# Reading an antibody interface, one variant at a time

The starting design is an antibody Fv, with a heavy chain (HC) and a light chain (LC), and modelling finds no reliable way to seat it on its target, a carrier domain-containing protein from Pseudonocardiaceae. All structures and binding effects here are computed rather than measured, and may be mistaken.

Target sequence: MTTRPGTRDEVFAEISTMLLRVLDQYGLEDVEITADTTFHEDLGLESIDLVTVGSMLTERYGHTVNLAAFLADLDLDEIIGLRVSLLVDFVLSQLSSTVTAER

Starting design: VH: QVQLVQSGAEVKKPGASVKVSCKASGYTSDYDLIHWVRQAPGQGLEWMGWILVIYGPTNYAQKVQGRVTMTADTSTSTAYMDLRSLRSDDTAVYYCARRDEDTGGLVWGQGTTVTVSS VL: DIVMTQTPLSLSVTPGQPASISCKSSQSVVYGGSYTYLYWYLQKPGQPPQLLIYEASNRASGVPDRFSGSGSGTDFTLKISRVEAEDVGIYYCMQSFETPYTFGQGTKVEIK

Predicted structure:
């Protein structure tokens, strides 16, 4: 299946929805998510939640979008400071490299 | 493939509201994103916003912010655009459109004419 | 907002002759150096718009090969190598790089 990436705003909306679903499991309502929102400090999400989000990303965008592999290259401070915008840009970078693969 | 079928024409007075429906038939994806675009008589195309049907996030053009609400009912595969406080310059054909994941381009419904008299 | 400027706004063409439409964006619509959020639509009389070209240069399914798109960054061109009667309508370029998504003013193509 060849899937064209959505726009940056569309991918942001999809990722924000995934995060809101995770937050809803913790009973958090009316949370505002922006590009600068941090995973840990602003949303209070833990490492288990990153696994859940990673599964959602792979399910939505395919196996080339592997959050676990991406995070493996980050140190703890980088993971703690992880912003929503970085997730969006990560997804777009992986989809742009695979959109027109033919061989 | 996916067809978008919109509700029929509407005639409204200034100050009223209109709600246009857009039903998707055929194949749909889990991340359907429905755009609304309008075209005033003899004019070009104006993007109004989109809704991510399954999860509910919206993005509205600033010109209609505060007057528009976009909603969806996943059980009927139907999206809605509700425009309030109508003015004569809201007279237009209102289109819904779906982003095709194979091309990234829009596939359009047949359009709904909304006439706001006087 | 990204302003999309089409030229010409009207084009009268003898059947069988070429036509060319320019679309210029006020800023780049290319993401990551590779993905171009530029699309061309044809709106035939009394019909909704239909996709002709996606990602600046790719023909949508069922679009005849007399249609071609080119360009990058901010400058884009739609060409019709031999205009036929069925090509009459208004051509729009559209960017979906960022909201609000915007269209060119449209180029009306008609047969002499």
């Amino acid at each position: 299946m060849t899937t064209r990436p959505g726009t940056r705003d569309e991918v942001f909306a999809e990722i924000s929805t995934m995060l809101l679903r995770v937050l809803d499991q913790y009973g958090l309502e009316d949370v505002e998510i922006t590009a600068d929102t941090t995973f840990h400090e602003d949303l209070g999400l833990e490492s288990i939640d990153l696994v859940t989000v990673g599964s959602m990303l792979t399910e939505r965008y395919g196996h080339t979008v592997n959050l676990a592999a991406f995070l493996a290259d980050l140190d703890l401070d980088e993971i703690i400071g992880l912003r929503v915008s970085l997730l969006v840009d990560f997804v777009l970078s992986q989809l742009s490299s695979t959109v027109t693969a033919e061989r | 493939q996916v067809q978008l079928v919109q509700s029929g024409a509407e005639v409204k007075k200034p100050g009223a509201s209109v709600k246009v429906s857009c039903k998707a038939s055929g194949y749909t994806s889990d991340y359907d994103l429905i755009h609304w675009v309008r075209q005033a008589p003899g004019q070009g195309l104006e993007w109004m916003g989109w809704i991510l049907v399954i999860y509910g996030p919206t993005n509205y053009a600033q010109k209609v912010q505060g007057r528009v609400t976009m909603t969806a009912d996943t059980s009927t595969s139907t999206a809605y655009m509700d425009l309030r406080s109508l003015r004569s310059d809201d007279t237009a054909v209102y289109y819904c459109a779906r982003r095709d994941e194979d091309t990234g381009g829009l596939v359009w419904g047949q359009g709904t004419t909304v006439t706001v008299s006087s | 907002d990204i302003v999309m400027t089409q030229t010409p706004l009207s084009l009268s063409v003898t059947p069988g002759q070429p036509a060319s439409i320019s679309c210029k964006s006020s800023q780049s619509v290319v993401y990551g150096g590779s993905y171009t959020y530029l699309y061309w639509y044809l709106q035939k009389p009394g019909q909704p718009p239909q996709l002709l070209i996606y990602e600046a240069s790719n023909r949508a399914s069922g679009v005849p090969d007399r249609f071609s798109g080119s360009g990058s960054g901010t400058d884009f061109t739609l060409k019709i190598s031999r205009v036929e009667a069925e090509d009459v309508g208004i051509y729009y370029c559209m960017q979906s790089f960022e909201t609000p998504y915007t269209f060119g003013q449209g180029t009306k193509v008609e047969i002499k």

Numbering is sequential along each chain. Each variant is built on and compared with the template, the best design so far.

## 1. HC Y55S and HC R99V

The binder is changed by HC Y55S in CDR-H2 and HC R99V in CDR-H3, and no net effect on binding is predicted. A ring gives way to a small hydroxyl, and a long cation to a short hydrophobe. Neither design has a dependable pose, and the two effects could be small or could cancel. The start remains the template.

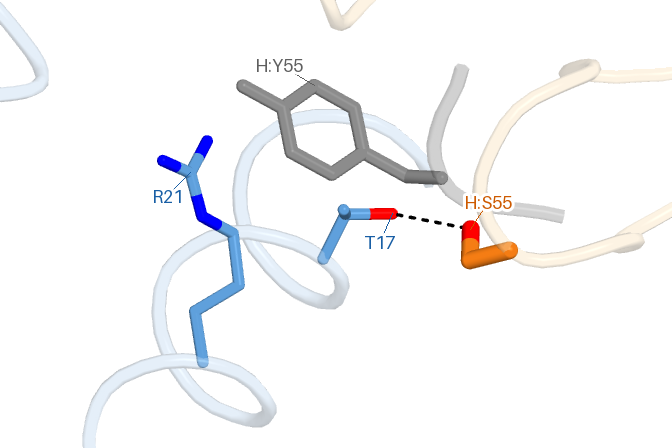
HC Y55S beside target T17 and R21, with the old side chain gray, the new one orange and target residues blue. In every panel, a dashed line is a polar contact in that particular model; the discussion ignores those that don't recur across predictions.

## 2. HC R99Q

Should HC R99Q be made, recognition of the target is expected to deteriorate. Glutamine can still hydrogen-bond but lacks arginine's charge and reach. With both poses uncertain, no particular contact can be blamed, and arginine stays.

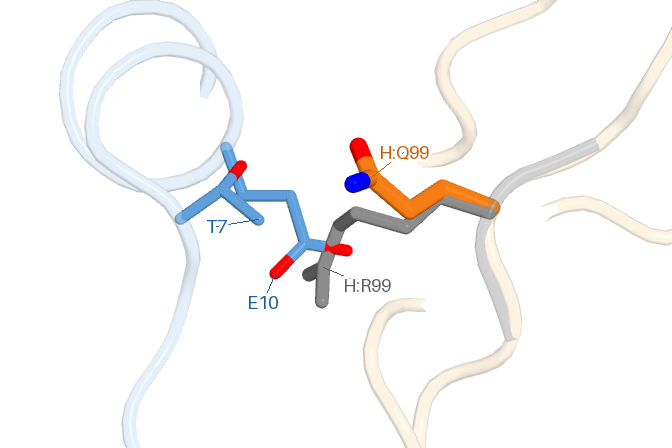
HC R99Q near target T7 and E10, with the old binder laid onto the new pose.

## 3. HC R99K

The predicted outcome for HC R99K, compared with the template, is a loss. Lysine keeps the positive charge, which suggests that arginine's length or its flat, hydrogen-bonding guanidinium group also matters. The pose is still unresolved, and the template stands.

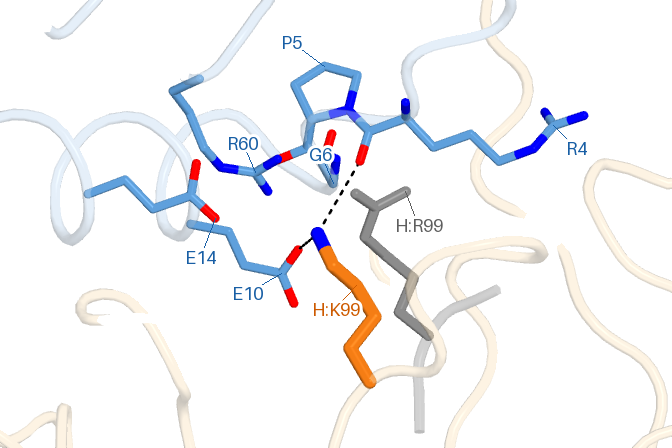
HC R99K among target R4, P5, G6, E10, E14 and R60.

## 4. HC Y31F

HC Y31F alters CDR-H1, and what follows is a predicted impairment of binding. Only a hydroxyl is removed, hinting that it has a polar partner, though neither model is firm enough to identify one. Tyrosine is retained.

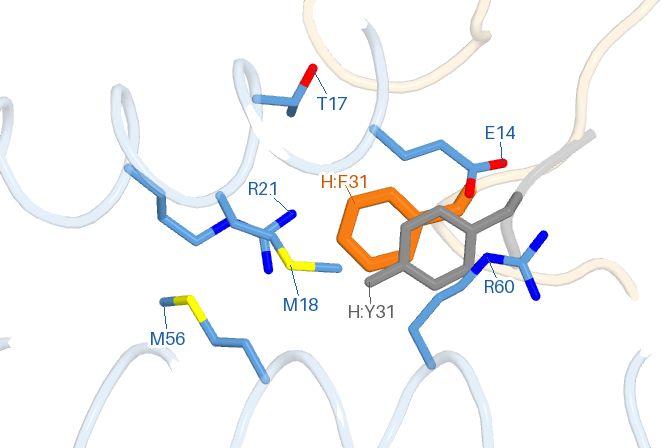
HC Y31F with target E14, T17, M18, R21, M56 and R60.

## 5. HC Y55T and LC T99S

Should HC Y55T and LC T99S be made together, recognition is predicted to improve greatly. The Fv now takes a well-defined pose. HC T55 packs against target T17 and hydrogen-bonds to it, while LC S99, in CDR-L3, hydrogen-bonds to target D9.

Both partners lie on one helix, and small hydroxyl side chains may let the loops approach it closely. Because the substitutions arrive together, neither can claim the credit. This variant becomes the template.

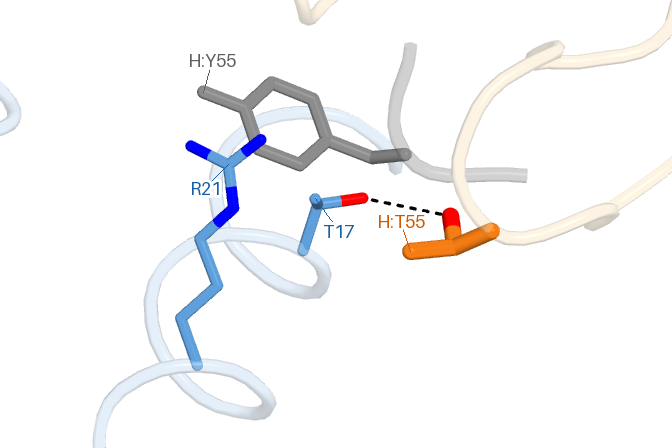
HC Y55T beside target T17 and R21.

## 6. HC I54Y and LC S99F

The computed outcome for HC I54Y with LC S99F is a large loss against the template. HC I54, in CDR-H2, only grazes target T17 and R21, while LC S99 bonds to target D9. With both replaced, the pose becomes uncertain. Phenylalanine cannot make serine's hydrogen bond, and either new ring might crowd the helix. Neither is kept.

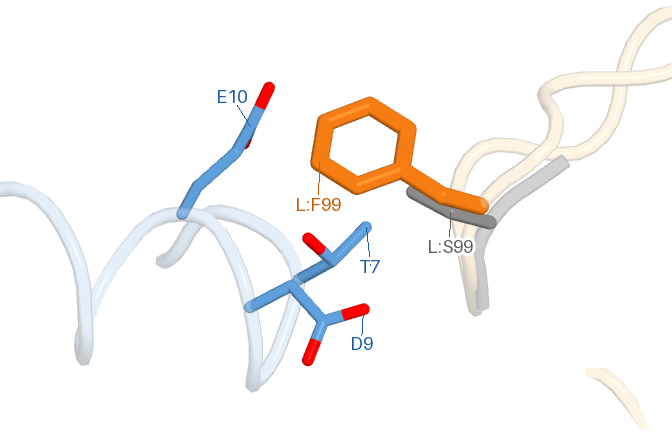
LC S99F near target T7, D9 and E10.

## 7. HC E101D

Changing CDR-H3 by HC E101D brings a predicted enhancement of binding. Aspartate preserves glutamate's salt bridge to target R60, and adds packing against target T3 and a backbone-to-backbone hydrogen bond with target R4. Elsewhere, LC Y35 loses contact with target L95.

Being one methylene shorter, the acid plausibly lets the loop lie closer to the target's N-terminal segment while keeping its charge paired. HC D101 joins the template.

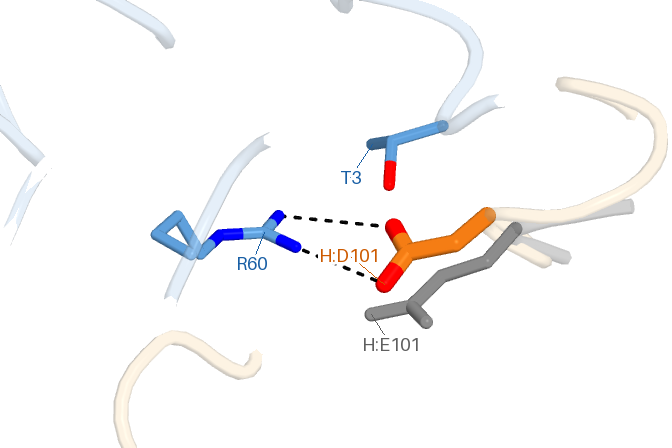
HC E101D with target T3 and R60.

## 8. HC Y31W and HC R99Y

With HC Y31W and HC R99Y, recognition is expected to deteriorate sharply. Like tyrosine, HC W31 rests against target E14, T17, M18 and R60, but it only packs against target R21 where tyrosine makes a hydrogen bond.

In the template, HC R99 forms a salt bridge with target E10, bonds to the backbone of target R4 and touches target G6, despite the nearby positive charge of target R60. HC Y99 packs against and hydrogen-bonds to target R4 and E10, but offers no charge. HC D101 also loses its bonds to target R4 and R60, and HC W50 its bond to target D9. Aromatic packing seems a poor exchange for this polar network, and the template is unchanged.

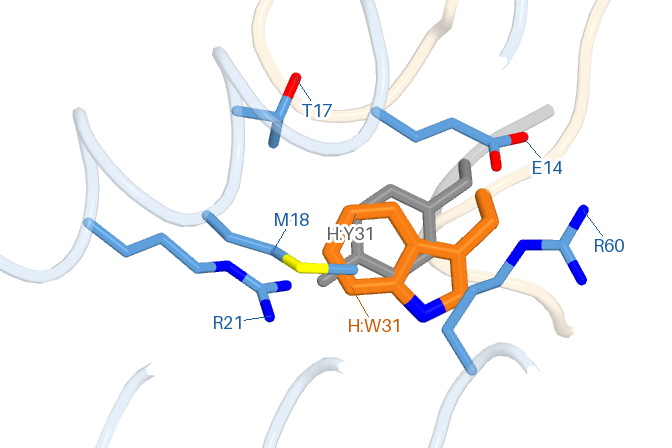
HC Y31W against target E14, T17, M18, R21 and R60.

## 9. HC R99T

For HC R99T alone, the modelled outcome is a heavy loss. Threonine is neutral and probably too short to span target E10 and the backbone of target R4 as arginine does, and the Fv no longer settles in a clear position. This agrees with the glutamine and lysine results, and arginine stays.

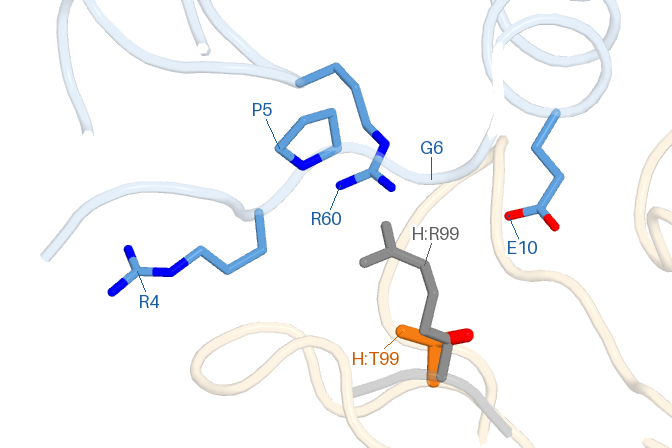
HC R99T laid onto the template's pose, near target R4, P5, G6, E10 and R60.

## 10. HC W50S and LC Y101N

The binder is changed by HC W50S and LC Y101N, and severe impairment is predicted. HC W50, in CDR-H2, covers target D9, E10 and A13 and hydrogen-bonds to that aspartate. LC Y101, in CDR-L3, lies against target T7 and E10 and hydrogen-bonds to the glutamate.

Each ring thus supplies both a broad surface and a donor for an acid. The smaller replacements probably cannot do both, though their separate costs are unknown. The variant lacks a trustworthy pose and is set aside.

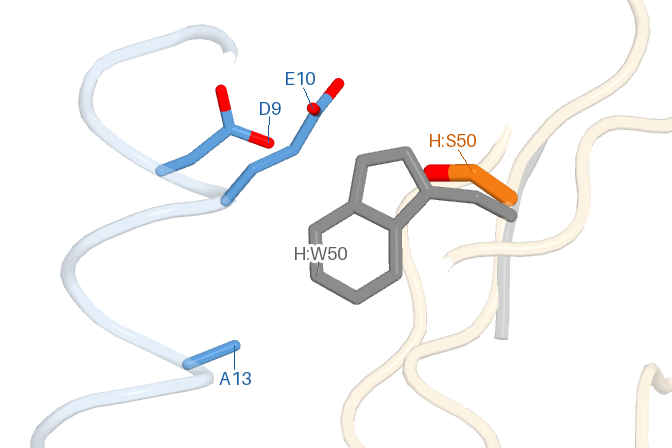
HC W50S laid onto the template's pose, beside target D9, E10 and A13.

## 11. HC D30V and HC R99Y

Should HC D30V and HC R99Y be made, predicted recognition deteriorates greatly. HC D30, in CDR-H1, packs and pairs its charge with target R21, while HC R99 pairs with target E10. Neutral replacements can form neither salt bridge, and no firm pose emerges. Losing the arginine might explain the result by itself, so this says little about HC D30. The template holds.

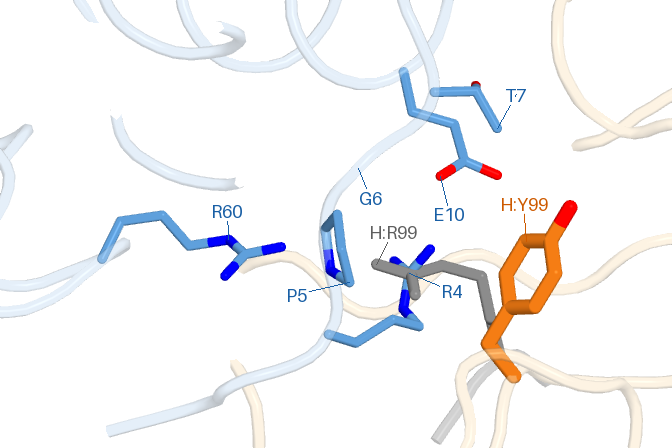
HC R99Y among target R4, P5, G6, T7, E10 and R60.

## 12. LC G33D

The predicted outcome for LC G33D, relative to the template, is a wash. This CDR-L1 glycine makes no consistent target contact, and aspartate merely brushes target T100, as might be expected at the rim of an interface. HC Y31 loses its hydrogen bond to target R21, without evident net cost. Glycine stays.

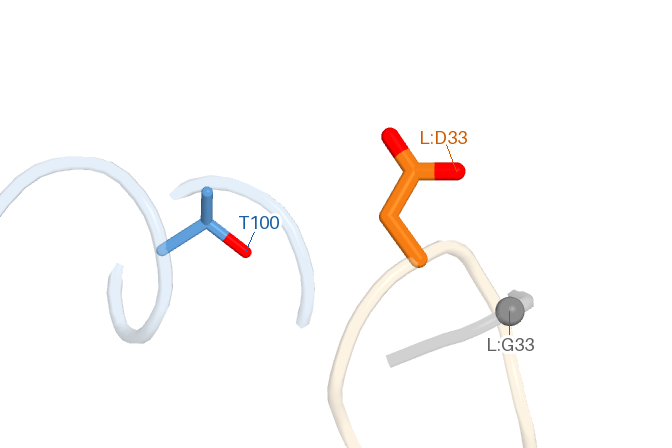
LC G33D beside target T100.

## 13. HC L33Y and LC Y37I

HC L33Y and LC Y37I change CDR-H1 and CDR-L1, and a large impairment of computed binding follows. HC L33 simply packs against target E10, whereas tyrosine also bonds to that residue's backbone and both touches and bonds to target E14. However, LC Y37 rests on target P5 and bonds to the backbone of target G6, and isoleucine holds no lasting contact.

Also lost are the bonds from HC W50 to target D9 and from HC R99 to target R4, along with LC Y31's packing against target S96. Local additions apparently fail to repay the wider disruption, and neither substitution is carried forward.

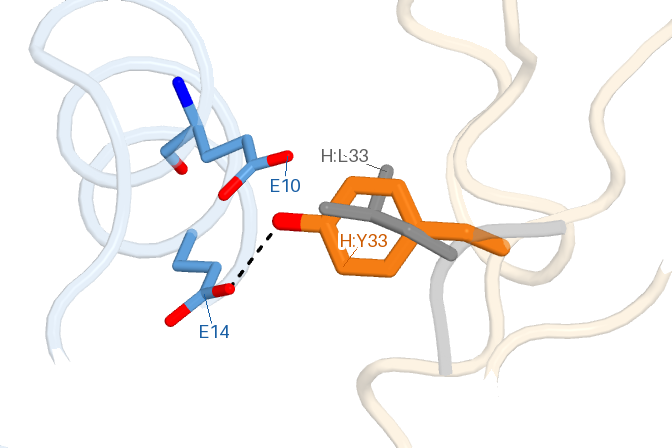
HC L33Y with target E10 and E14.

## 14. HC T55S

Should HC T55S be made, recognition is expected to improve. Serine keeps threonine's packing and hydrogen bond with target T17, so the methyl group appears dispensable. Meanwhile, HC D30 loses its salt bridge to target R21, and HC R99 its packing against target G6. These contacts do not explain the gain. HC S55 enters the template.

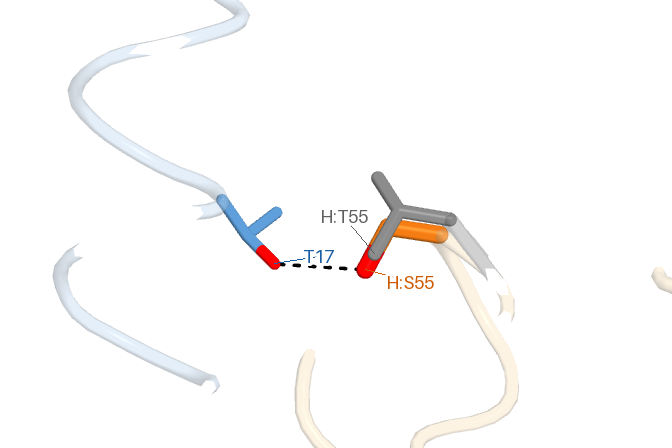
HC T55S beside target T17.

## 15. HC R99E and LC Y35E

The modelled outcome for HC R99E with LC Y35E is a steep loss against the template. The first puts an acid where arginine pairs with target E10, likely creating repulsion. The second removes a CDR-L1 ring that lies across target R4, P5, S96 and V99. Either could account for the variant's ill-defined pose, and both are dropped.

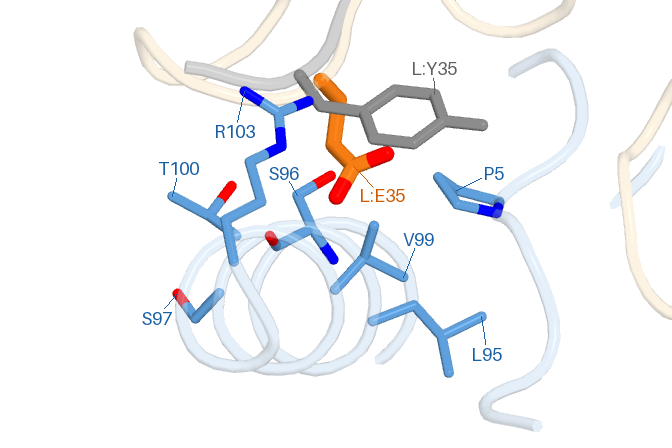
LC Y35E laid onto the template's pose, near target P5, L95, S96, S97, V99, T100 and R103.

## What this target wants from a binder

The best design is variant 14, which carries HC Y55S, HC E101D and LC T99S relative to the start. It is predicted to bind far better, through a confidently modelled interface.

Final design: VH: QVQLVQSGAEVKKPGASVKVSCKASGYTSDYDLIHWVRQAPGQGLEWMGWILVISGPTNYAQKVQGRVTMTADTSTSTAYMDLRSLRSDDTAVYYCARRDDDTGGLVWGQGTTVTVSS VL: DIVMTQTPLSLSVTPGQPASISCKSSQSVVYGGSYTYLYWYLQKPGQPPQLLIYEASNRASGVPDRFSGSGSGTDFTLKISRVEAEDVGIYYCMQSFESPYTFGQGTKVEIK

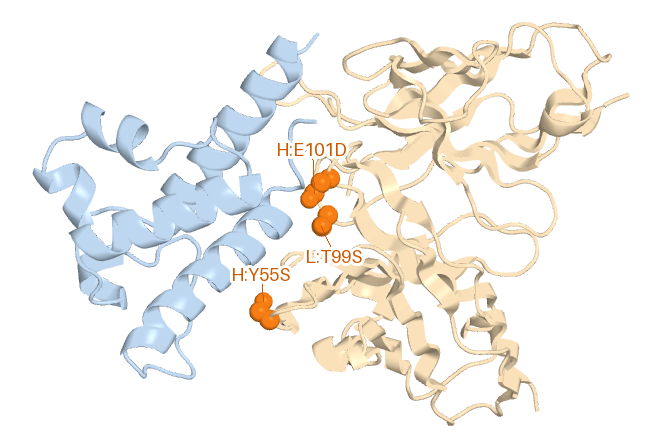
The final complex, with the target pale blue, the binder pale orange and side chains that differ from the start as orange spheres.

The predictions favor complementary charges in CDR-H3. Arginine at HC 99 pairs with target E10 and bonds to the backbone of target R4 and P5, and every lone replacement tried fares worse. At HC 101, aspartate is preferred to glutamate opposite target R60.

Along the target helix, they favor small hydroxyl side chains, with HC S55 meeting target T17 and LC S99 meeting target D9, although the latter is never tested alone. Aromatics that donate hydrogen bonds accompany them: HC W50 at target D9, LC Y101 at target E10 and HC Y31 at target R21. LC Y31, Y35 and Y37 together cover parts of the target's N-terminal loop and C-terminal helical region, while the untested LC E55 forms salt bridges with target R4 and R103.

The predictions argue against replacing HC R99 or removing the hydroxyl of HC Y31. On the less specific evidence of paired substitutions, they also discourage shrinking the contacting aromatics or adding rings at HC 54 and LC 99.